Client: The target is a two-component hybrid sensor and regulator from Alcanivoracaceae: MEHLPVLDTALVAELRDIMGQDYPMLVAAWRRDATQRLEELTGARQADNREALRRAAHTLKGSSSNLGAARVAGLCALLEQKTMSLSEVEIDSCLVAIDTAVSEAGDALQSTLD

The starting antibody Fv is: VH: QVQLQESGPGLVKPSETLSLTCTVSGFSLTRYIWHWVRQAPGKGLEWLGVIFLGFEPIYNTPFTSRLTISVDTSKNQFSLKLSSVTAADTAVYYCARAYRSYFDHWGQGTLVTVSS VL: EIVLTQSPDFQSVTPKEKVTITCRASQSVGKYLHWYQQKPDQSPKLLIKHASELDSGIPSRFSGSGSGTDFTLTINSLEAEDAATYYCQQSDAFPRTFGQGTKLEIK

Here is the predicted structure of the unmutated complex.
Amino acid sequence: MEHLPVLDTALVAELRDIMGQDYPMLVAAWRRDATQRLEELTGARQADNREALRRAAHTLKGSSSNLGAARVAGLCALLEQKTMSLSEVEIDSCLVAIDTAVSEAGDALQSTLD
Amino acid sequence: QVQLQESGPGLVKPSETLSLTCTVSGFSLTRYIWHWVRQAPGKGLEWLGVIFLGFEPIYNTPFTSRLTISVDTSKNQFSLKLSSVTAADTAVYYCARAYRSYFDHWGQGTLVTVSS
Amino acid sequence: EIVLTQSPDFQSVTPKEKVTITCRASQSVGKYLHWYQQKPDQSPKLLIKHASELDSGIPSRFSGSGSGTDFTLTINSLEAEDAATYYCQQSDAFPRTFGQGTKLEIK
């Protein structure tokens, strides 16, 4: 997961081309979605609700893959796949890693806005 | 070649929900921005809303309480539901693809009549 | 909401004449204005994108100009097949909006 780039730069370039002047709005929409999913992950962890963790990870994986936030998507895929088998410590580590990756992707995406 | 095709019931009773599906072929809907537009008989074009896959739709202001746009990526389809319809909702409904904010592909359109 | 006002609403035209249709926006839309042609019982068809860029396959007798608030679609030497309704559409802001349309008929 740490070997995945923060952004899939080829996909981001394609999205900038397709979206044109709408691209900043797409970045903003991803940031709102990521914020909401991080809140859901935190709440699901506090409630010890692994099914809710899996669903939130699945949703954030989808939006991040579609935007080119490859590191976020990879970490969310891991959590989605292994939620039921990971220890509580391993889940907590995964959530910290996802939070860090969202911040990194947000900064990287901001730099693409010119 | 990109093709868009609207489908759904042509007749809907007042107060019920209008439900339409746009089937996309020749391209994945995960790559573009997908819109709904309608045209009442003898009238102009009216933009309804847009969906970016994985994000909240944006709706035209008069429709925010009645309109739902959703997507089914496994079928490469996106859908429109308009609740509490009246005769004013009688129109040809189009799905459209946006590229760099202009609509470069349109479906054939489907007429939906709201009548008792 | 950005209001687009087209002029004229209707025009009866003779083949080979030059036709000019205008679109005025209630606020600047930059170059994010597009033109569509719609024939009876058909879907709209893209003609001009970003004010002046002719779409692929559109005859060169069509041209677009303008920026900001004032835009023009020109048909140089009208053909019978150009009888249709023409719409401008802005994409500078949400909601997207269309002009009310200009109907051209052949005399």

Consultant: Every structure and binding outcome here comes from computation, and nothing has been measured.

Client: With H: and L: marking the antibody's heavy and light chains, and each chain numbered sequentially, what does L:R96H do?

Consultant: It gives a large predicted loss. L:Arg96, in CDR-L3, forms a salt bridge with target Asp22, which histidine hardly reaches. New contacts from H:Ser101, L:Asp92 and L:Phe94 fail to compensate, suggesting that a shorter, mostly neutral side chain serves this carboxylate poorly.

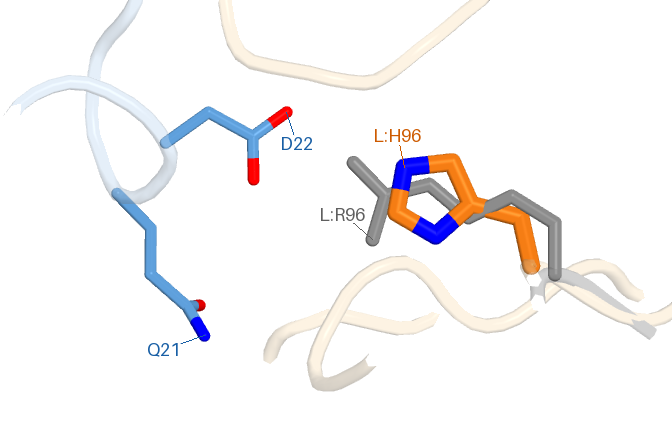
L:R96H beside target Gln21 and Asp22, with the old side chain gray, the new one orange and target residues blue. Dashes in these pictures mark polar contacts in a single prediction; the text follows the consensus of the predictions, so the two can differ.

Client: What about H:F55Y/H:Y99N/L:S91D?

Consultant: The predicted loss is large. In the starting design, H:Phe55 of CDR-H2 lies against target Leu26, Ala29, Trp30, Asp33 and Ser63. H:Tyr99 of CDR-H3 hydrogen-bonds to target Asp17 and packs against it and Ile18, while the L:Ser91 backbone bonds to target Gln21. The candidate cannot be placed reliably, so its contacts are unknown and no single edit takes the blame.

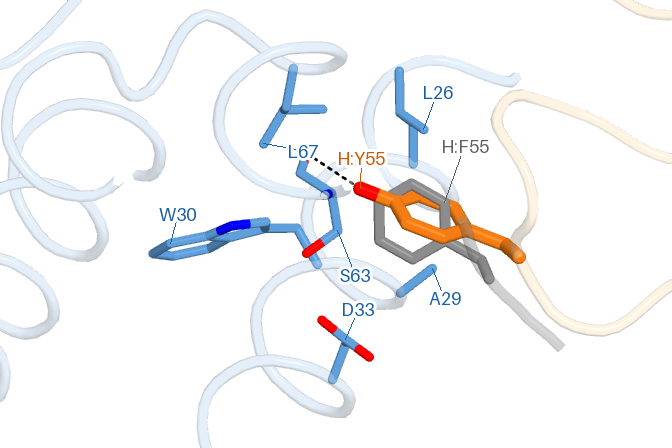
H:F55Y among target Leu26, Ala29, Trp30 and Ser63.

Client: How does H:F55M/H:R100V/L:D92S fare?

Consultant: It also shows a large predicted loss. It removes the aromatic ring of H:Phe55 and the salt bridge from H:Arg100 to target Asp17, whereas L:Asp92 only grazes target Gln21 to begin with. The heavy-chain edits are plausible causes, but there is no trustworthy model of the new complex to check.

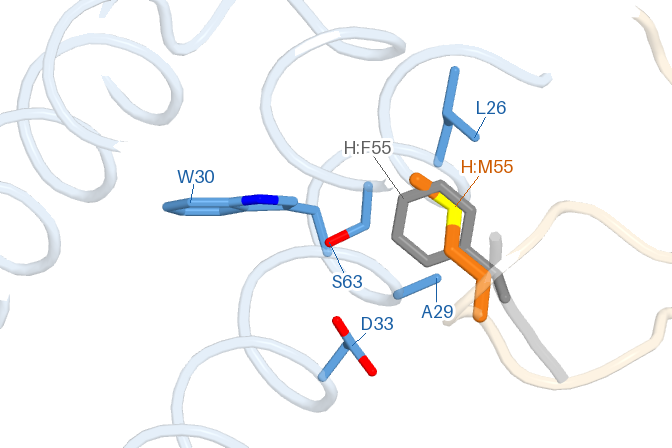
H:F55M with target Leu26, Trp30, Asp33 and Ser63.

Client: And L:R96Y?

Consultant: That is a predicted loss. Tyrosine replaces the salt bridge to target Asp22 with a hydrogen bond, and L:Phe94 gains contact with the same residue. The cost is smaller than with histidine, so reaching the carboxylate seems to help, and reaching it with a positive charge seems to help more.

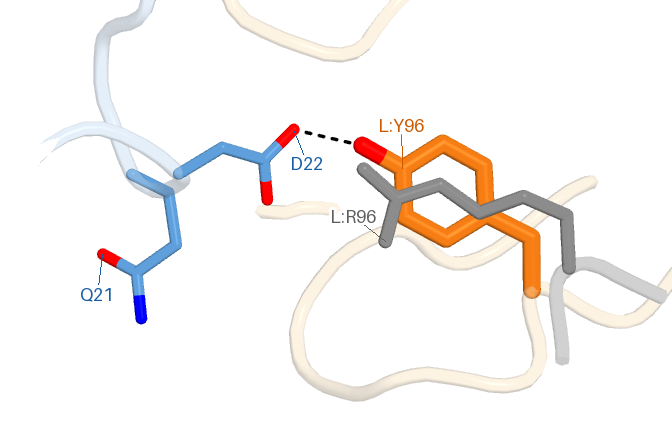
L:R96Y next to target Gln21 and Asp22.

Client: Where does H:F55I/H:Y99S land?

Consultant: Far behind the current lead, with a large predicted loss. Both edits replace an aromatic ring with a smaller side chain, one at the patch around target Leu26 and Trp30, the other beside target Asp17 and Ile18. No dependable binding geometry emerges. That is true of every candidate that replaces H:Phe55, which hints that this residue anchors the interface, though it is never changed alone.

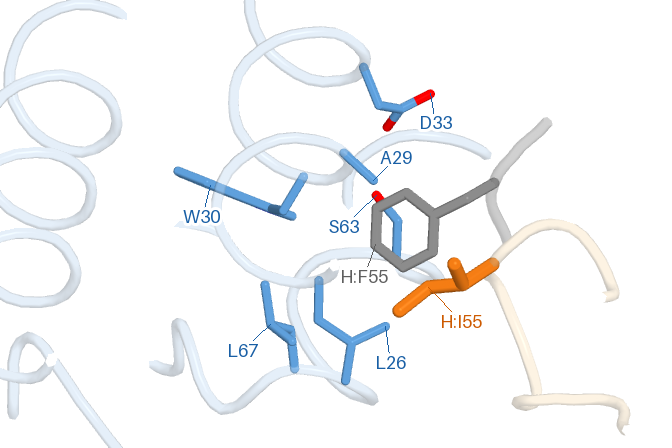
H:F55I among target Leu26, Ala29, Trp30 and Leu67.

Client: What happens with L:S91V?

Consultant: Predicted binding is essentially unchanged, and the starting design remains the current lead. This CDR-L3 residue hydrogen-bonds to target Gln21 through its backbone. Valine keeps that bond, which probably explains why the serine hydroxyl is dispensable.

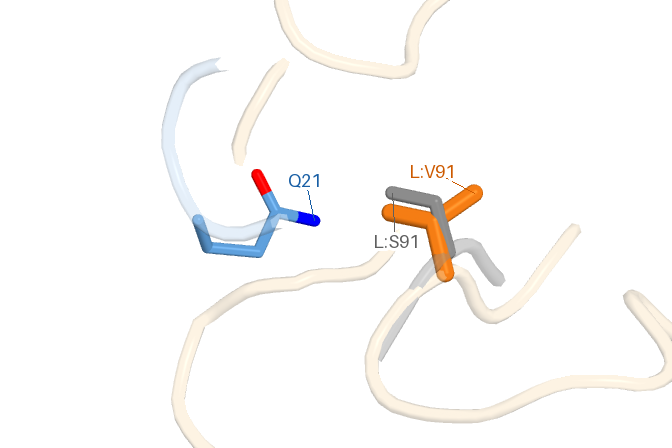
L:S91V beside target Gln21.

Client: What does H:L53D do?

Consultant: It brings a large predicted gain and becomes the current lead. Leucine at this CDR-H2 position only brushes target Asn66, while aspartate hydrogen-bonds to it through both backbone and side chain. Neighboring H:Phe52 also trades contact with target Met25 for Leu15 and Asn66. The likely reason for the gain is that an asparagine amide can donate a hydrogen bond, which a carboxylate accepts and a hydrocarbon side chain cannot.

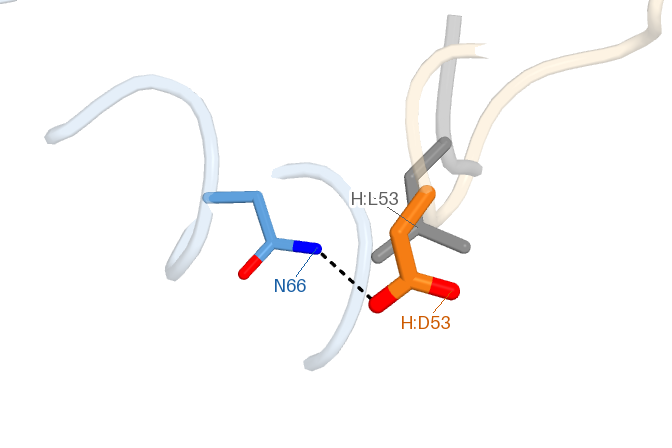
H:L53D beside target Asn66.

Client: On that background, how is H:Y32L/H:Y99K/L:D92Y?

Consultant: A large loss is predicted. H:Leu32, in CDR-H1, still rests against target Ile18. H:Lys99, however, gives up tyrosine's hold on target Asp17 and scarcely meets Ile18, and H:Phe52 loses target Leu15. L:Tyr92 adds only a glancing contact with target Gln21. Losing H:Tyr99 may matter most, though that edit is not isolated. Notice that a lysine near an aspartate does not guarantee a salt bridge.

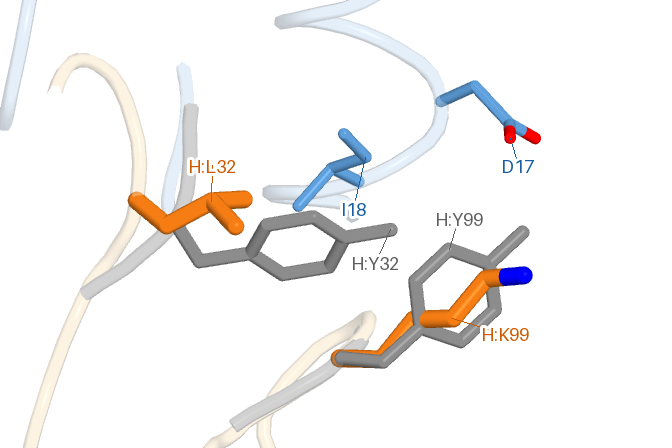
H:Y99K/H:Y32L with target Asp17 and Ile18.

Client: And H:R100W/L:D92Q?

Consultant: This candidate suffers a large predicted loss. Tryptophan keeps the hydrogen bonds to the backbone of target Asp17 and Ile18 and adds contact with Gly20, but the Asp17 salt bridge disappears. H:Arg31 also loses target Leu11. Neither L:Asp92 nor L:Gln92 has a stable partner on the target. Lost charge or added bulk could be responsible, and the light-chain edit cannot be excluded.

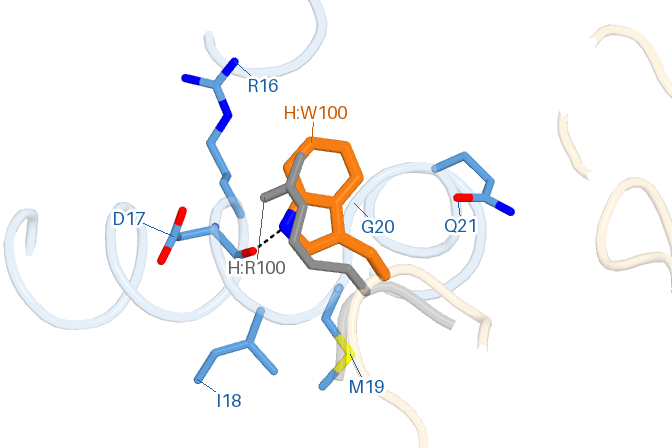
H:R100W along the target stretch from Arg16 to Gln21.

Client: What about H:R100Q/L:S91Y?

Consultant: The pair yields a predicted gain, and both edits enter the current lead. H:Gln100 keeps the bonds to the target backbone and replaces the Asp17 salt bridge with a hydrogen bond, so a positive charge appears optional here. L:Tyr91 exchanges the backbone bond to target Gln21 for packing and a hydrogen bond with Asp22. Nearby, H:Ser101 and L:Tyr32 gain bonds to target Gln21, and H:Ile33 reaches target Asp22. Either edit, or both, could account for the result.

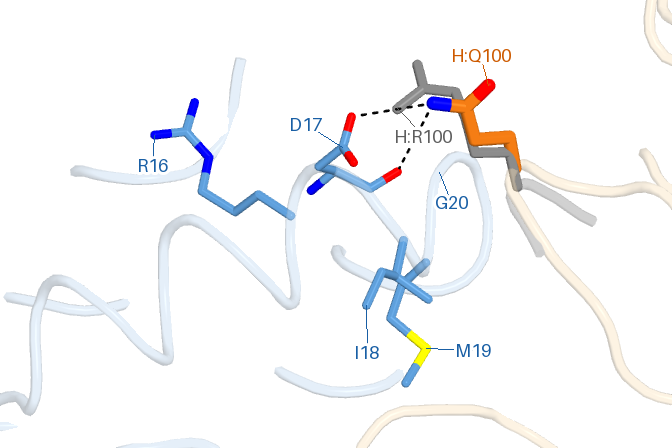
H:R100Q along the target stretch from Arg16 to Gly20.

Client: How does H:T30Q/L:Y32H/L:F94M compare?

Consultant: It comes out as a predicted loss. H:Gln30 has less contact with target Asn66 than threonine does, and L:His32 touches target Gln21 without tyrosine's hydrogen bond. L:Met94 preserves the packing against target Met25. H:Ser101 and L:Tyr91 lose their hydrogen bonds too, so a thinner polar network around target Gln21 and Asp22 may outweigh the packing gained elsewhere.

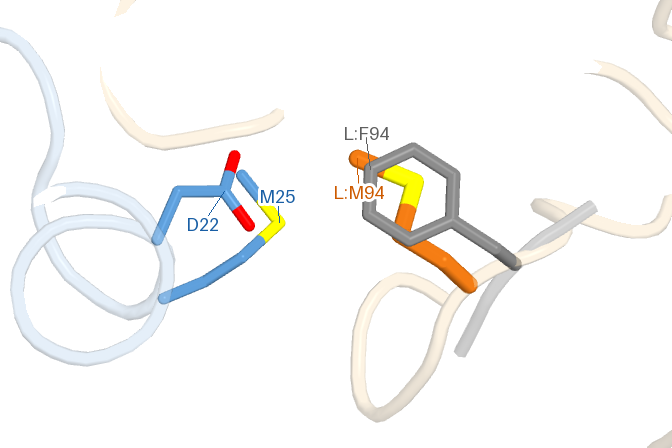
L:F94M beside target Asp22 and Met25.

Client: What does H:I33L do by itself?

Consultant: The prediction stays about level, so the edit is not kept. Both isomers sit against target Met19 and Asp22 from CDR-H1. This hydrophobic position apparently tolerates a change in branching.

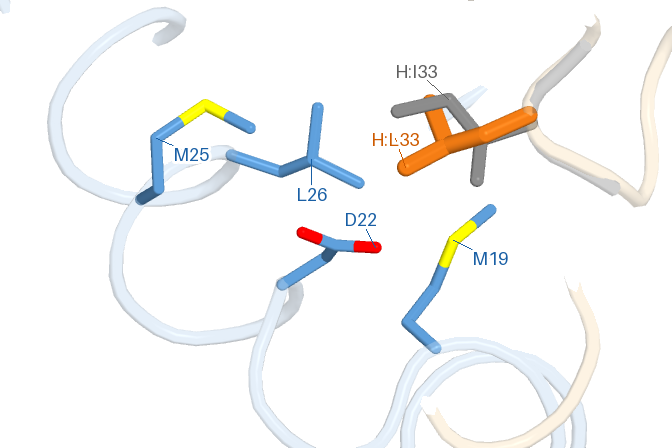
H:I33L among target Met19, Asp22, Met25 and Leu26.

Client: And H:S28I/H:S101G?

Consultant: There is no clear predicted gain or loss, and the current lead stands. Neither H:Ser28 nor H:Ile28 makes lasting contact with the target. Glycine removes the hydrogen bond from H:Ser101 to the backbone of target Gln21, which suggests that this bond contributes little on its own.

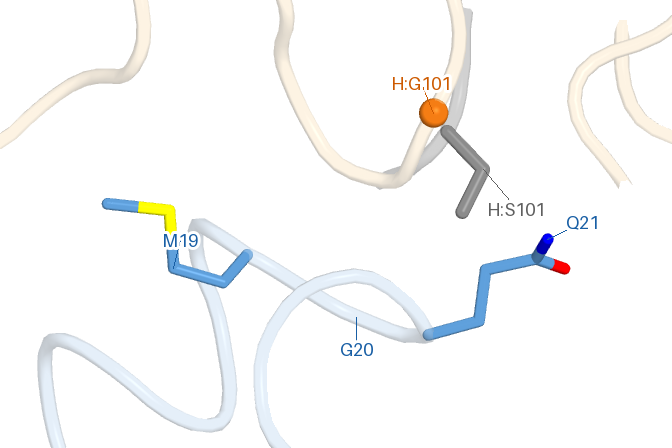
H:S101G near target Met19, Gly20 and Gln21.

Client: What comes of H:Y32I/H:I33K/L:D92S?

Consultant: A large predicted loss. H:Ile32 keeps contact with target Ile18, and H:Lys33 retains target Met19 while forming a salt bridge with Asp22. But L:Tyr91 lets go of that aspartate, and the bonds from L:Asp92 and H:Ser101 to target Gln21 vanish, although the L:Tyr91 backbone gains one. The lysine may displace an existing partner while paying to bury its charge, but the other edits could contribute.

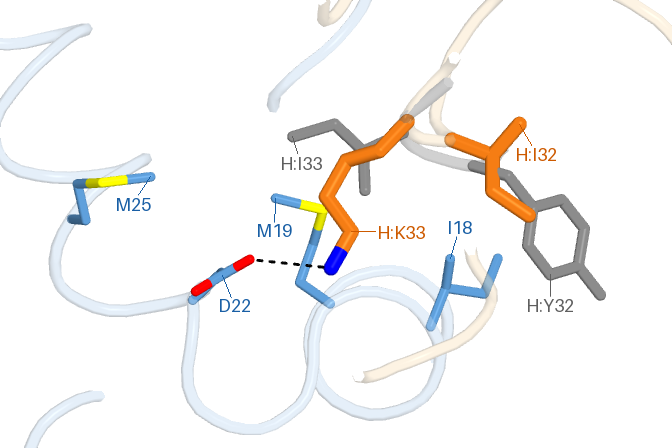
H:I33K/H:Y32I with target Ile18, Met19, Asp22 and Met25.

Client: How about H:G54S/H:Y99F/H:S101M?

Consultant: Here too the predicted loss is large. H:Phe99 still meets target Ile18, and H:Met101 swaps a hydrogen bond for packing against target Gln21 and Asp22. In CDR-H2, H:Ser54 lacks glycine's faint contact with target Asn66. H:Phe52 loses that residue as well, and H:Asp53 gains packing there but drops its backbone bond. Glycine may permit a loop shape that suits this site, though no candidate tests it alone.

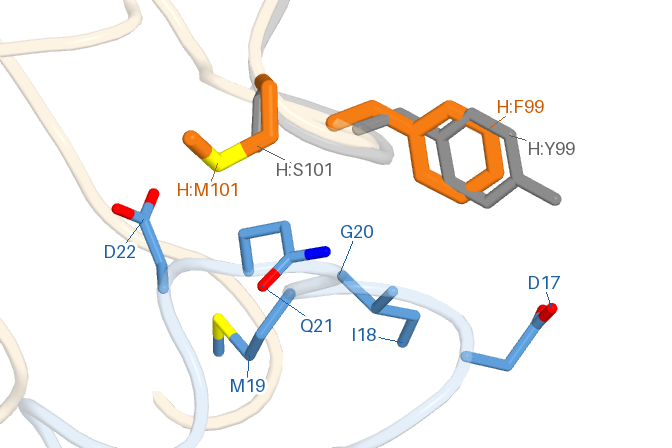
H:S101M/H:Y99F along the target stretch from Asp17 to Asp22.

Client: What is the outcome of H:T30N/H:I33L?

Consultant: Predicted binding hardly moves, and neither edit carries forward. H:Thr30 packs against target Asn66, whereas asparagine only skims it and Leu15. H:Leu33 again preserves the contacts with target Met19 and Asp22. The threonine contact therefore looks nonessential.

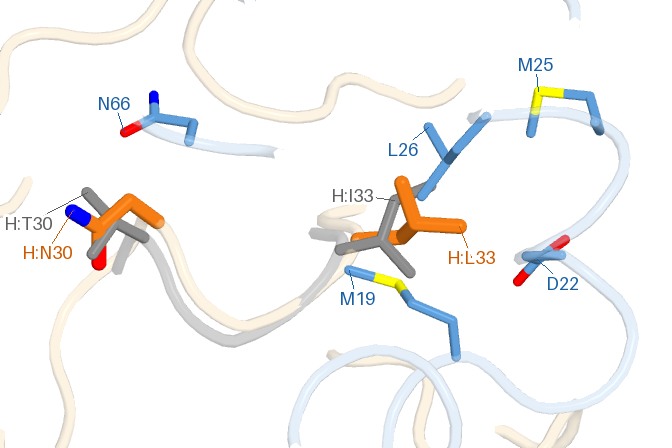
H:I33L/H:T30N with target Met19, Asp22 and Asn66.

Client: And H:I33M/H:W34I/L:Y91S?

Consultant: That gives a predicted gain and becomes the current lead. H:Met33 keeps target Met19 but leaves Asp22, and neither H:Trp34 nor H:Ile34 steadily touches the target. The restored L:Ser91 gives up target Asp22 and recovers its backbone bond to Gln21, while H:Ser101 loses its own bond there. Packing appears between H:Arg31 and target Glu14, H:Phe55 and target Leu26, and H:Tyr99 and target Asp17. The edited residues' own contacts do not explain the gain; perhaps the loops settle better together.

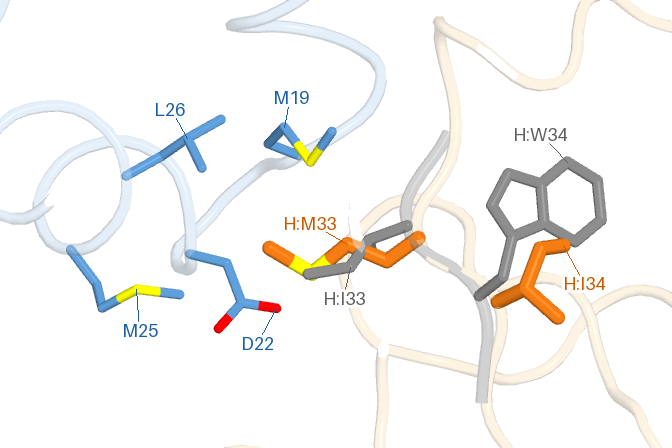
H:I33M/H:W34I with target Met19, Asp22, Met25 and Leu26.

Client: What does L:Y32L/L:F94H do?

Consultant: It is roughly neutral in the predictions, so the current lead stays. Leucine in CDR-L1 lies against target Gln21 as tyrosine does. L:His94 only grazes target Asp22 and Met25, where phenylalanine packs against both, suggesting that this part of the interface has some latitude.

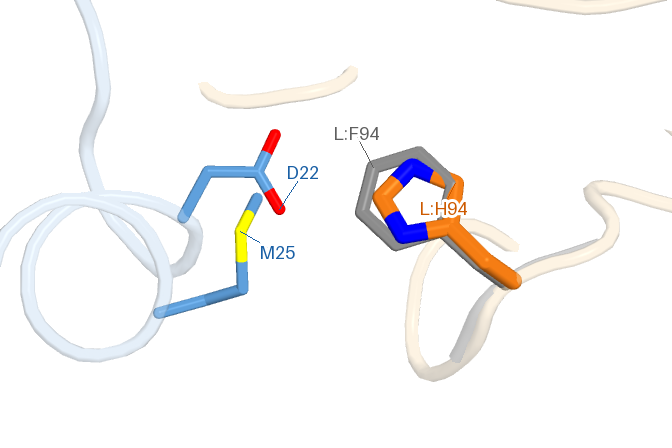
L:F94H beside target Asp22 and Met25.

Client: Which candidate ranks highest overall?

Consultant: The one carrying H:I33M/H:W34I/H:L53D/H:R100Q, with the light chain as it began. It shows a large predicted gain over the start, and its interface is modelled with confidence.

Its sequence is: VH: QVQLQESGPGLVKPSETLSLTCTVSGFSLTRYMIHWVRQAPGKGLEWLGVIFDGFEPIYNTPFTSRLTISVDTSKNQFSLKLSSVTAADTAVYYCARAYQSYFDHWGQGTLVTVSS VL: EIVLTQSPDFQSVTPKEKVTITCRASQSVGKYLHWYQQKPDQSPKLLIKHASELDSGIPSRFSGSGSGTDFTLTINSLEAEDAATYYCQQSDAFPRTFGQGTKLEIK

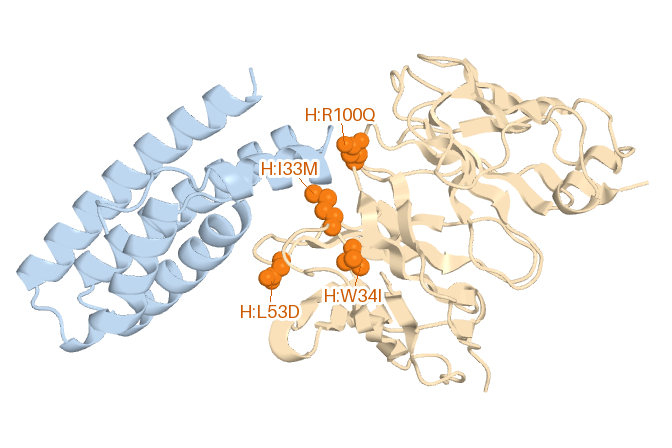
The whole final complex, with the target pale blue, the binder pale orange and side chains that differ from the start as orange spheres.

Client: So what does this target want from a binder?

Consultant: The predictions most clearly favor a hydrogen-bond acceptor, H:Asp53, facing target Asn66, and a long cation, L:Arg96, facing target Asp22. Single edits support both.

They also favor aromatic packing by H:Phe55 around target Leu26, Ala29, Trp30 and Leu67, and by H:Tyr99 on target Asp17 and Ile18, though that evidence comes from combined edits. Target Met19 seems to suit a hydrophobic partner such as H:Met33, and H:Gln100 serves target Asp17 without a charge. H:Arg31 on target Glu14, H:Tyr32 on target Ile18 and H:Phe52 on target Met19, Leu26 and Asn66 fill out the heavy-chain interface. L:Tyr32, L:Ser91 and L:Phe94 allow some variation.

The predictions argue against trading L:Arg96 for histidine or tyrosine. Less certainly, they disfavor replacing H:Tyr32, H:Gly54, H:Phe55 or H:Tyr99, and introducing the charge of H:Lys33 or the bulk of H:Trp100.